The target is the mRNA interferase RelE/StbE from Hyphomicrobiales.

Target sequence: MKPITYTPSAVRALTKLQKSMRLAIVEKLGRYAETGAGDVRALTGRPGARLRVGDYRIVFIETDDAIQVHAIGHRRDIYD

Starting nanobody, numbered sequentially rather than by an antibody scheme: QVQLVESGGGSVQAGGSLRLSCAASGNTSSIYSMGWFRQGPGKEREGVASINTRSGSTYYTDSVKGRFTISQDNAKNTIYLQMNSLKPEDTAMYFCAGTLLRYDLTLYGFAYDYWGRGTQVTVSS

Here is the predicted structure of the unmutated complex.
């Protein structure tokens, strides 16, 4: 399973969320890292992808070695 | 519900050792990972060490590698933190934490559901 890392801004965004949504996002990121399952789409015109969890979007970059989460926000606040 | 109770904190001189314990009680069969976090004066809480209670895999923050060892006794629902070669910068309130999430998590506190009240460790020069 690829390790998941979080930028400082992603950590702050997760910390501000209600506990239930934070845990749902962490669980679905873990599932994606382990199995490849999830509502994931490539970003248009730039490297990276996004995972959808309810009304939230998780923007990440996946390399052969790791998944790095760059942003987490409500769909109204995140492009794409 | 899960309750976590830390013990073993105290004051030691630099170079000394302490062993922290964290006993879990309640609905402990669902705990997937447990860990130690610390918060020093004027600092944010940081992850120190964690253990996947199912696989036995461990993770450490860089500043404690080679000095601290996390371990478990599943029969007692207890984890330990053996702290050797203590430095004044290790002075902090140490917290035990646990999570029900099945996926392997690193030292990120936002992923932990249950927290103890903490035990103080003070290392004097």
């Amino acid at each position: 399973m690829k390790p998941i890392t979080y930028t400082p801004s992603a950590v702050r965004a997760l910390t501000k969320l209600q506990k239930s949504m934070r845990l749902a996002i962490v669980e679905k990121l873990g599932r994606y890292a382990e199995t490849g399952a999830g509502d994931v789409r490539a970003l248009t015109g730039r490297p990276g992808a996004r995972l959808r969890v309810g009304d939230y979007r998780i923007v990440f970059i996946e390399t052969d070695d790791a998944i790095q989460v760059h942003a987490i926000g409500h769909r109204r606040d995140i492009y794409d | 519900q899960v309750q976590l109770v830390e013990s073993g904190g105290g004051s030691v001189q630099a170079g000394g050792s302490l062993r922290l314990s964290c006993a879990a009680s309640g609905n402990t069969s669902s705990i997937y990972s447990m860990g130690w976090f610390r918060q020093g004066p004027g600092k944010e809480r940081e992850g120190v060490a964690s253990i996947n209670t199912r696989s036995g895999s461990t993770y450490y923050t860089d500043s404690v590698k080679g000095r601290f060892t996390i371990s478990q006794d599943n029969a007692k629902n207890t984890i330990y933190l053996q702290m050797n070669s203590l430095k004044p910068e290790d002075t902090a309130m140490y917290f035990c934490a646990g999570t029900l999430l099945r996926y392997d998590l690193t030292l990120y506190g936002f992923a932990y559901d249950y927290w103890g009240r903490g035990t103080q460790v003070t290392v004097s020069s």

All structures and effects on binding described here are predicted by computation, not measured at the bench.

## Variant 1: p.Tyr108Glu

The mutation p.Tyr108Glu, in the binder's CDR3 loop, gives a predicted loss against the starting design, which serves as the template. Tyr108 lies against target Thr5, Tyr6 and Val11 and hydrogen-bonds to the backbone of Tyr6. With glutamate there, the binder cannot be placed reliably on the target. A short, charged side chain is probably a poor substitute for a ring that covers this partly nonpolar surface.

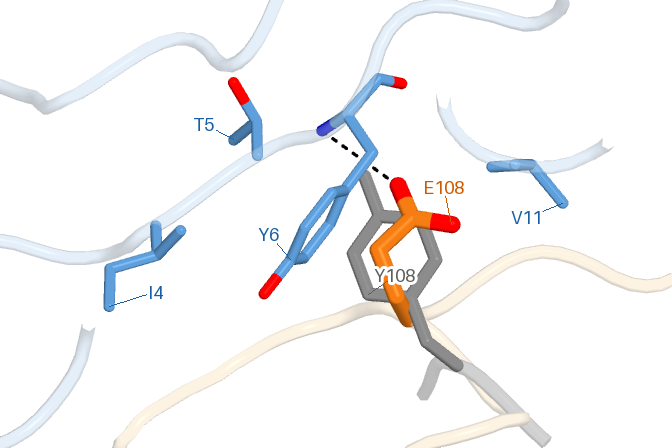
The p.Tyr108Glu site, with the old side chain in gray, the new one in orange, and target Ile4, Thr5, Tyr6 and Val11 in blue. Here and below, any dashes link polar atoms that lie close in one sampled model; some don't hold up in repeat predictions, and the text doesn't count them.

## Variant 2: p.Phe110His

Two residues along CDR3, p.Phe110His is expected to hurt. The template's Phe110 nestles among target Tyr6, Val11, Leu14, Arg22 and Val26, and its backbone forms a hydrogen bond with Arg22. The histidine variant has no well-defined binding mode. Histidine keeps a flat ring but is smaller and more polar, which likely suits this mostly hydrophobic pocket less well.

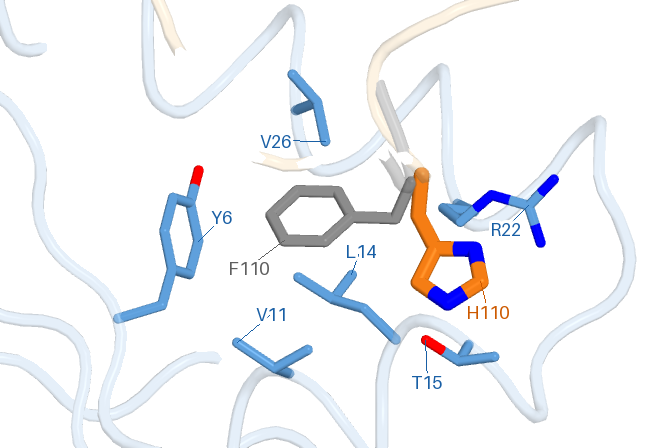
The p.Phe110His variant laid onto the template's pose, with target Tyr6, Val11, Leu14, Arg22 and Val26.

## Variant 3: p.Phe110Ala

A predicted loss follows from p.Phe110Ala. Alanine leaves only a methyl group where the ring meets target Val11, Leu14 and Val26, and the modelled complex becomes uncertain. Alanine could in principle still make the backbone hydrogen bond to target Arg22, so the result suggests that the side chain itself matters.

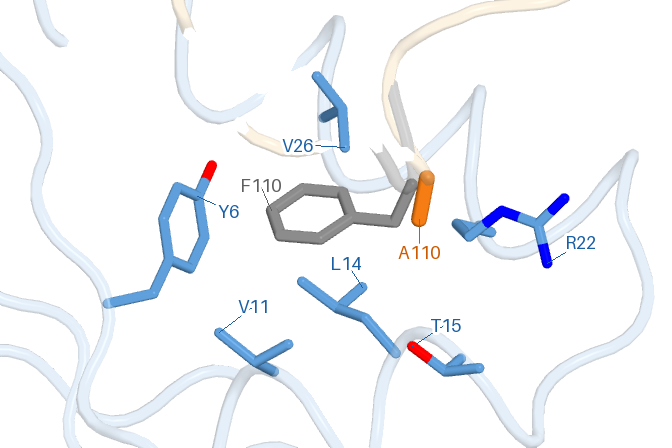
The p.Phe110Ala variant superimposed on the template's pose, near target Tyr6, Val11, Leu14 and Val26.

## Variant 4: p.Tyr108Trp/p.Phe110Trp

Together, p.Tyr108Trp/p.Phe110Trp are expected to hurt. The original rings both touch target Tyr6 and Val11, whereas the double tryptophan variant finds no dependable position. Two larger rings may crowd one another on this shared surface, although the effect cannot be assigned to either mutation from this pair alone.

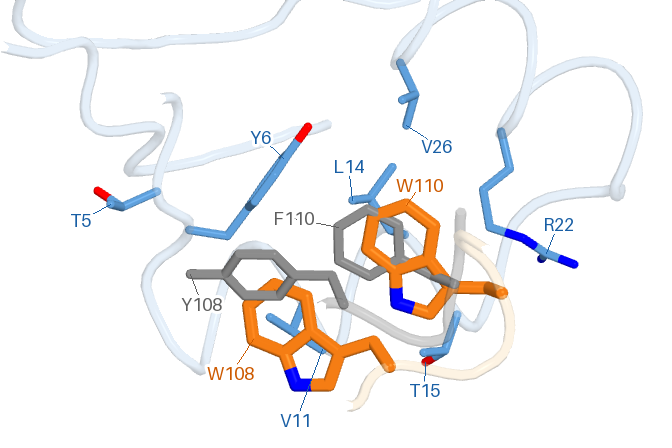
The p.Tyr108Trp/p.Phe110Trp pair beside target Thr5, Tyr6, Val11, Leu14, Arg22 and Val26.

## Variant 5: p.Ser33Ala

In CDR1, p.Ser33Ala brings a predicted loss. Binder Ser33 makes no consistent contact with the target, yet removing its hydroxyl leaves the binder's placement in doubt. The contacts do not explain this; the serine might help support the shape of the binding loops.

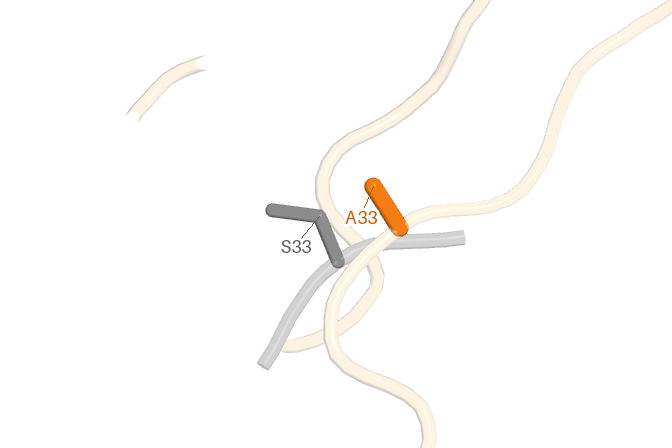
The p.Ser33Ala site, with no target residue close enough to be drawn.

## Variant 6: p.Phe110Tyr

Adding a hydroxyl through p.Phe110Tyr is expected to hurt. Phenylalanine fits among target Tyr6, Val11, Leu14 and Val26, but tyrosine yields no trustworthy arrangement of the two proteins. The pocket may lack room for the extra oxygen, or a hydrogen-bond partner to repay the cost of taking it out of water.

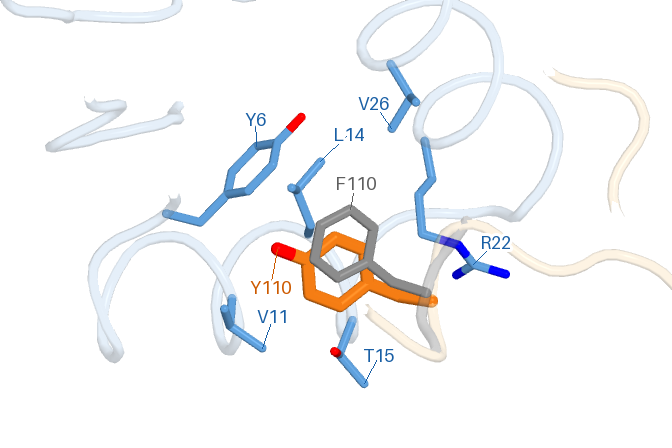
The p.Phe110Tyr variant laid onto the template's pose, among target Tyr6, Val11, Leu14, Thr15 and Val26.

## Variant 7: p.Phe110Met

The outcome for p.Phe110Met is a predicted loss. The ring's contacts around target Leu14 and Val26 give way to an unresolved interface. Methionine is hydrophobic and of broadly similar size, so hydrophobicity alone seems insufficient. A flexible chain probably cannot reproduce the fit of a rigid, flat ring.

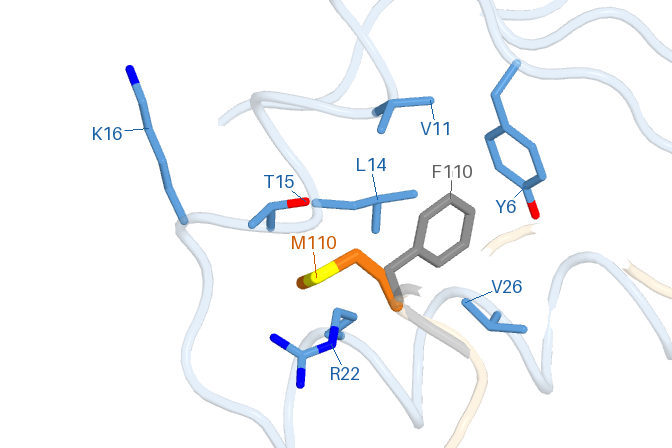
The p.Phe110Met variant overlaid on the template's pose, with target Tyr6, Val11, Leu14, Lys16 and Val26.

## Variant 8: p.Tyr108Val

The mutation p.Tyr108Val is expected to hurt, and the starting design remains the template. Tyrosine both covers target Thr5, Tyr6 and Val11 and bonds to the target's backbone, while no convincing complex emerges with valine. Valine avoids the charge of glutamate, so the likely shared problem is the loss of tyrosine's shape and reach.

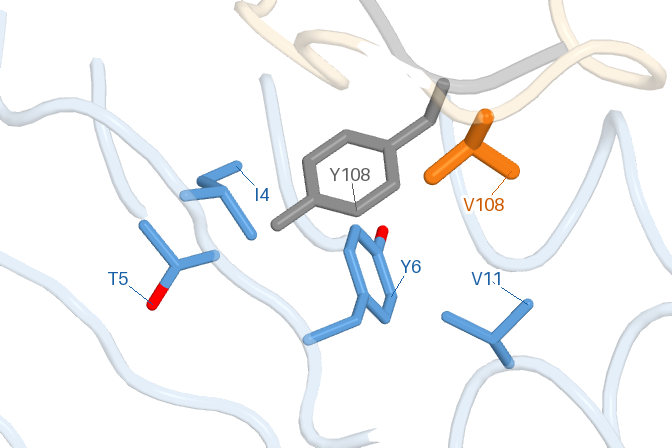
The p.Tyr108Val site next to target Ile4, Thr5, Tyr6 and Val11.

## Variant 9: p.Leu101Val/p.Asp113Glu

The CDR3 pair p.Leu101Val/p.Asp113Glu gives a predicted gain. Binder Leu101 touches only target Val26, whereas Val101 rests against Leu23, Val26 and Glu27 along one target helix. Binder Asp113 leans on target Lys19; Glu113 keeps that contact, adds a backbone hydrogen bond to Lys19 and reaches target Leu23.

The compact valine may sit more snugly on the helix, and glutamate's extra methylene may extend its reach. Neither mutation is tested alone, so the credit belongs to the pair. Both are carried forward in the new template.

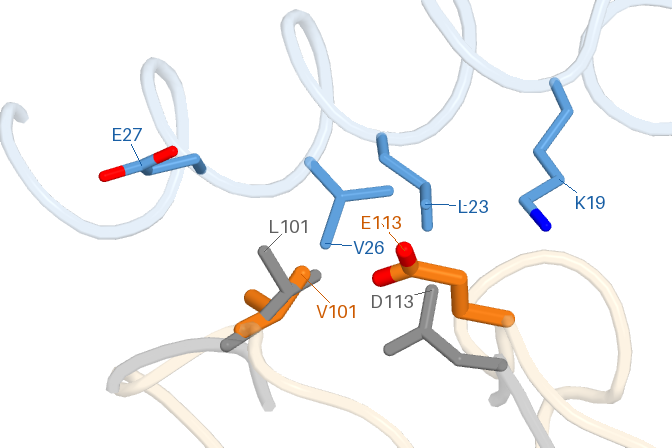
The p.Leu101Val/p.Asp113Glu pair with target Lys19, Leu23, Val26 and Glu27.

## Variant 10: p.Tyr103Leu

On this template, the CDR3 mutation p.Tyr103Leu is expected to hurt. Tyr103 spreads across target Met1, Glu27, Gly30, Arg31 and Glu34, while leucine contacts just target Val26. Glycine has no side chain, so Gly30 probably leaves a shallow hollow on the helix that a flat ring covers better than a branched chain does.

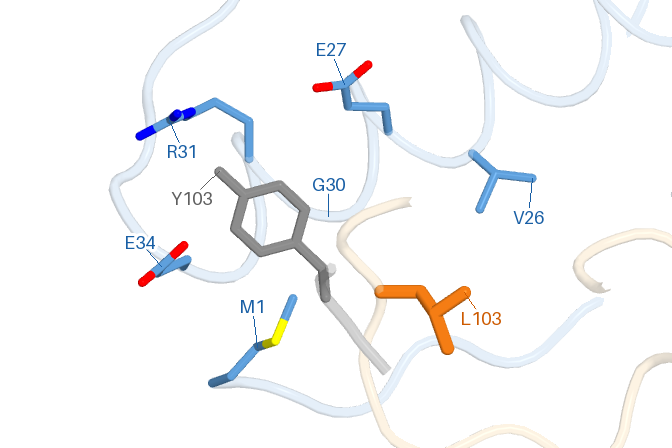
The p.Tyr103Leu site with target Met1, Val26, Glu27, Gly30, Arg31 and Glu34.

## Variant 11: p.Phe110Trp

On its own, p.Phe110Trp produces a large predicted loss. The template's Phe110 still occupies the pocket lined by target Tyr6, Val11, Leu14, Arg22 and Val26, but with tryptophan the binder has no settled position. Binder Tyr108 is intact this time, which isolates the effect: the double ring is presumably too bulky or differently shaped for the site.

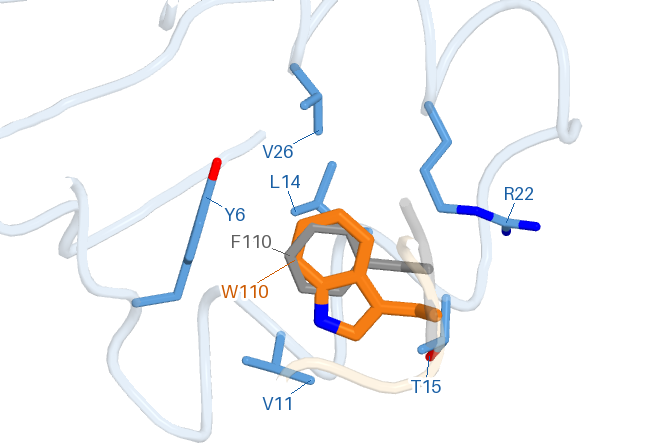
The p.Phe110Trp site among target Tyr6, Val11, Leu14, Thr15, Arg22 and Val26.

## Variant 12: p.Phe110Val

The mutation p.Phe110Val is expected to hurt badly. Phenylalanine spans the gap from target Tyr6 to Val26, and with valine the binding geometry cannot be established. Although nonpolar, valine is probably too short to fill that space, consistent with the alanine result.

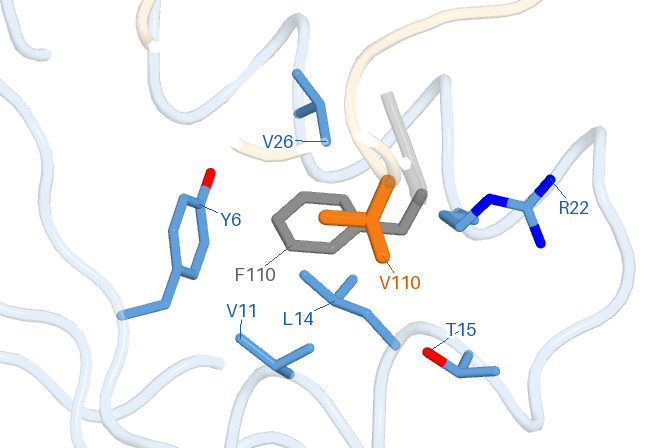
The p.Phe110Val site facing target Tyr6, Val11, Leu14, Arg22 and Val26.

## Variant 13: p.Ser55Arg

In CDR2, p.Ser55Arg is expected to help. Ser55 has no lasting contact with the target, but the long, positively charged arginine reaches target Glu34 and forms a salt bridge. Another salt bridge appears between binder Arg102 and target Glu27, showing that a mutation can alter contacts beyond its own position. Better charge pairing with this helix plausibly explains the gain, and Arg55 joins the template.

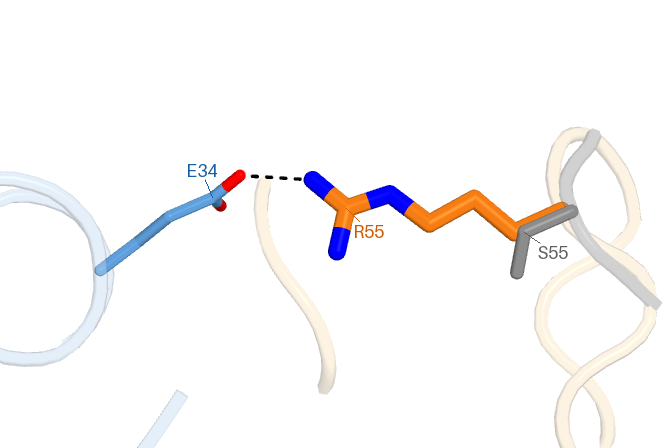
The p.Ser55Arg site and target Glu34, with the old binder laid onto the new pose.

## Variant 14: p.Tyr108Leu/p.Ala111Met

A large predicted loss accompanies p.Tyr108Leu/p.Ala111Met in CDR3. In the template, Tyr108 holds the target strand at Thr5 and Tyr6, and Ala111 sits against target Val26. The variant's placement is too uncertain to reveal new contacts. Leucine lacks tyrosine's ring and hydroxyl, and methionine may overfill the space beside Val26; either or both could be responsible.

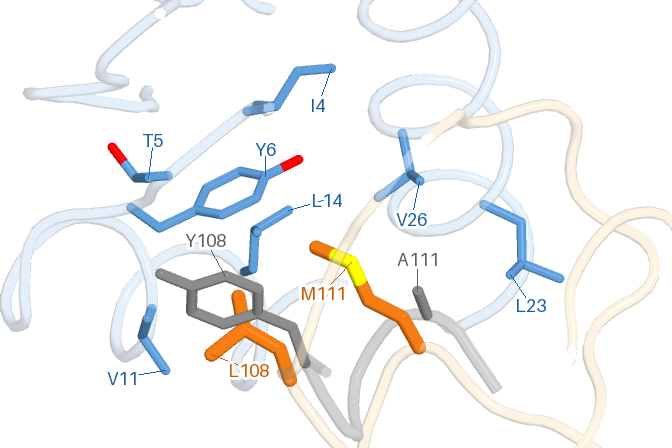
The p.Tyr108Leu/p.Ala111Met pair with target Thr5, Tyr6, Val11, Leu14, Leu23 and Val26.

## Variant 15: p.Asp104Val

The CDR3 mutation p.Asp104Val gives a large predicted gain. Asp104 only grazes target Met1, and Val104 only brushes target Val26. Nearby, binder Arg102 now lies against target Glu27 as well as pairing with its charge, while binder Val101 loses contact with Val26.

These modest changes do not readily explain so large an effect. Removing a negative charge may ease repulsion from the target's glutamates, or let the loop adopt a more favorable shape. Val104 becomes part of the template.

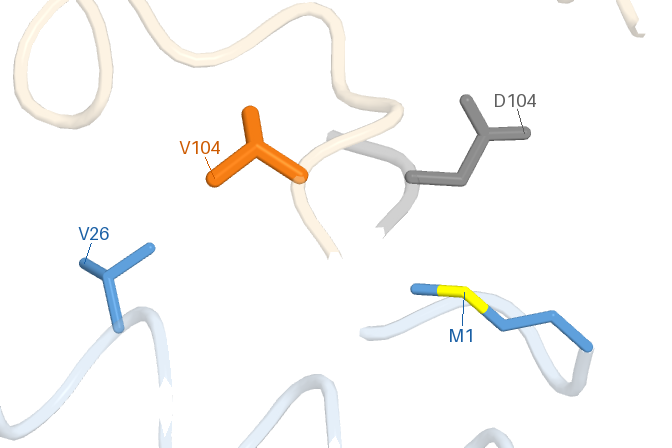
The p.Asp104Val site with target Met1 and Val26.

## Variant 16: p.Arg102Tyr

Also in CDR3, p.Arg102Tyr is expected to hurt greatly. Arg102 runs alongside target Glu27 and forms a salt bridge with it, whereas tyrosine scarcely reaches that residue. Close contact and positive charge disappear together, so either could account for the loss.

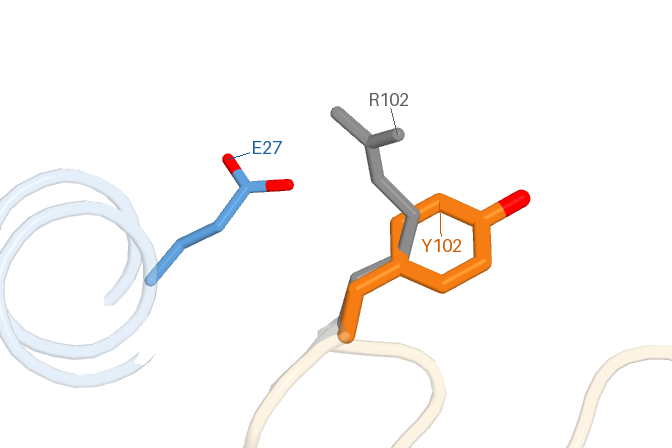
The p.Arg102Tyr site beside target Glu27.

## Variant 17: p.Arg102Lys

The mutation p.Arg102Lys is predicted to be roughly neutral, and the template keeps arginine. Like tyrosine, lysine makes only glancing contact with target Glu27 and shows no salt bridge, yet it avoids tyrosine's penalty. The comparison suggests that a positive charge near Glu27 matters more than the exact contact that arginine makes.

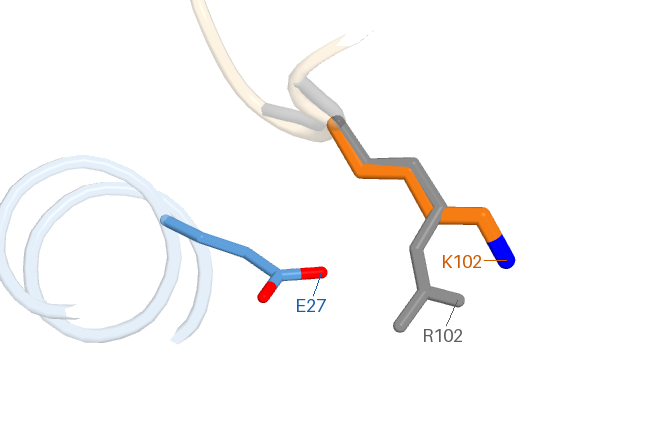
The p.Arg102Lys site beside target Glu27.

## The resulting design

The best design overall carries p.Ser55Arg/p.Leu101Val/p.Asp104Val/p.Asp113Glu. It shows a large predicted gain over the starting nanobody, and its interface is modelled with confidence.

Final sequence: QVQLVESGGGSVQAGGSLRLSCAASGNTSSIYSMGWFRQGPGKEREGVASINTRRGSTYYTDSVKGRFTISQDNAKNTIYLQMNSLKPEDTAMYFCAGTLVRYVLTLYGFAYEYWGRGTQVTVSS

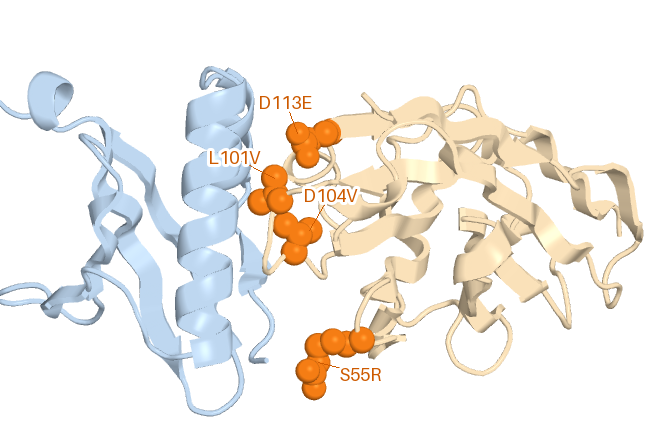
The whole final complex, with the target in pale blue, the binder in pale orange and the side chains that differ from the start as orange spheres.

## What this target wants

The predictions favor an interface carried by aromatic residues in CDR3. Binder Phe110 fills the pocket formed by target Tyr6, Val11, Leu14, Thr15, Arg22 and Val26, and every replacement tried, whether smaller, larger, more polar or more flexible, is expected to hurt. Binder Tyr108 is favored where it can cover target Thr5, Tyr6 and Val11 and bond to the strand's backbone. Binder Tyr103 is preferred to leucine over target Gly30, Arg31 and Glu34.

Around these rings, the predictions favor charges that complement the target's Glu27 and Glu34: arginine or lysine at binder position 102, uncharged valine rather than aspartate at 104, and arginine at 55. The Arg55 salt bridge is not among the final model's contacts, so its lasting role is less certain. Binder Val101 and Glu113 are favored as a pair, and both meet target Leu23. Binder Ala111 rests on target Val26, though its tolerance for a larger side chain is never tested alone.

The changes to avoid, on these predictions, are replacing the binder's rings at 103, 108 and 110, removing the positive charge at 102, and trading Ser33 for alanine, even though that serine has no steady contact with the target.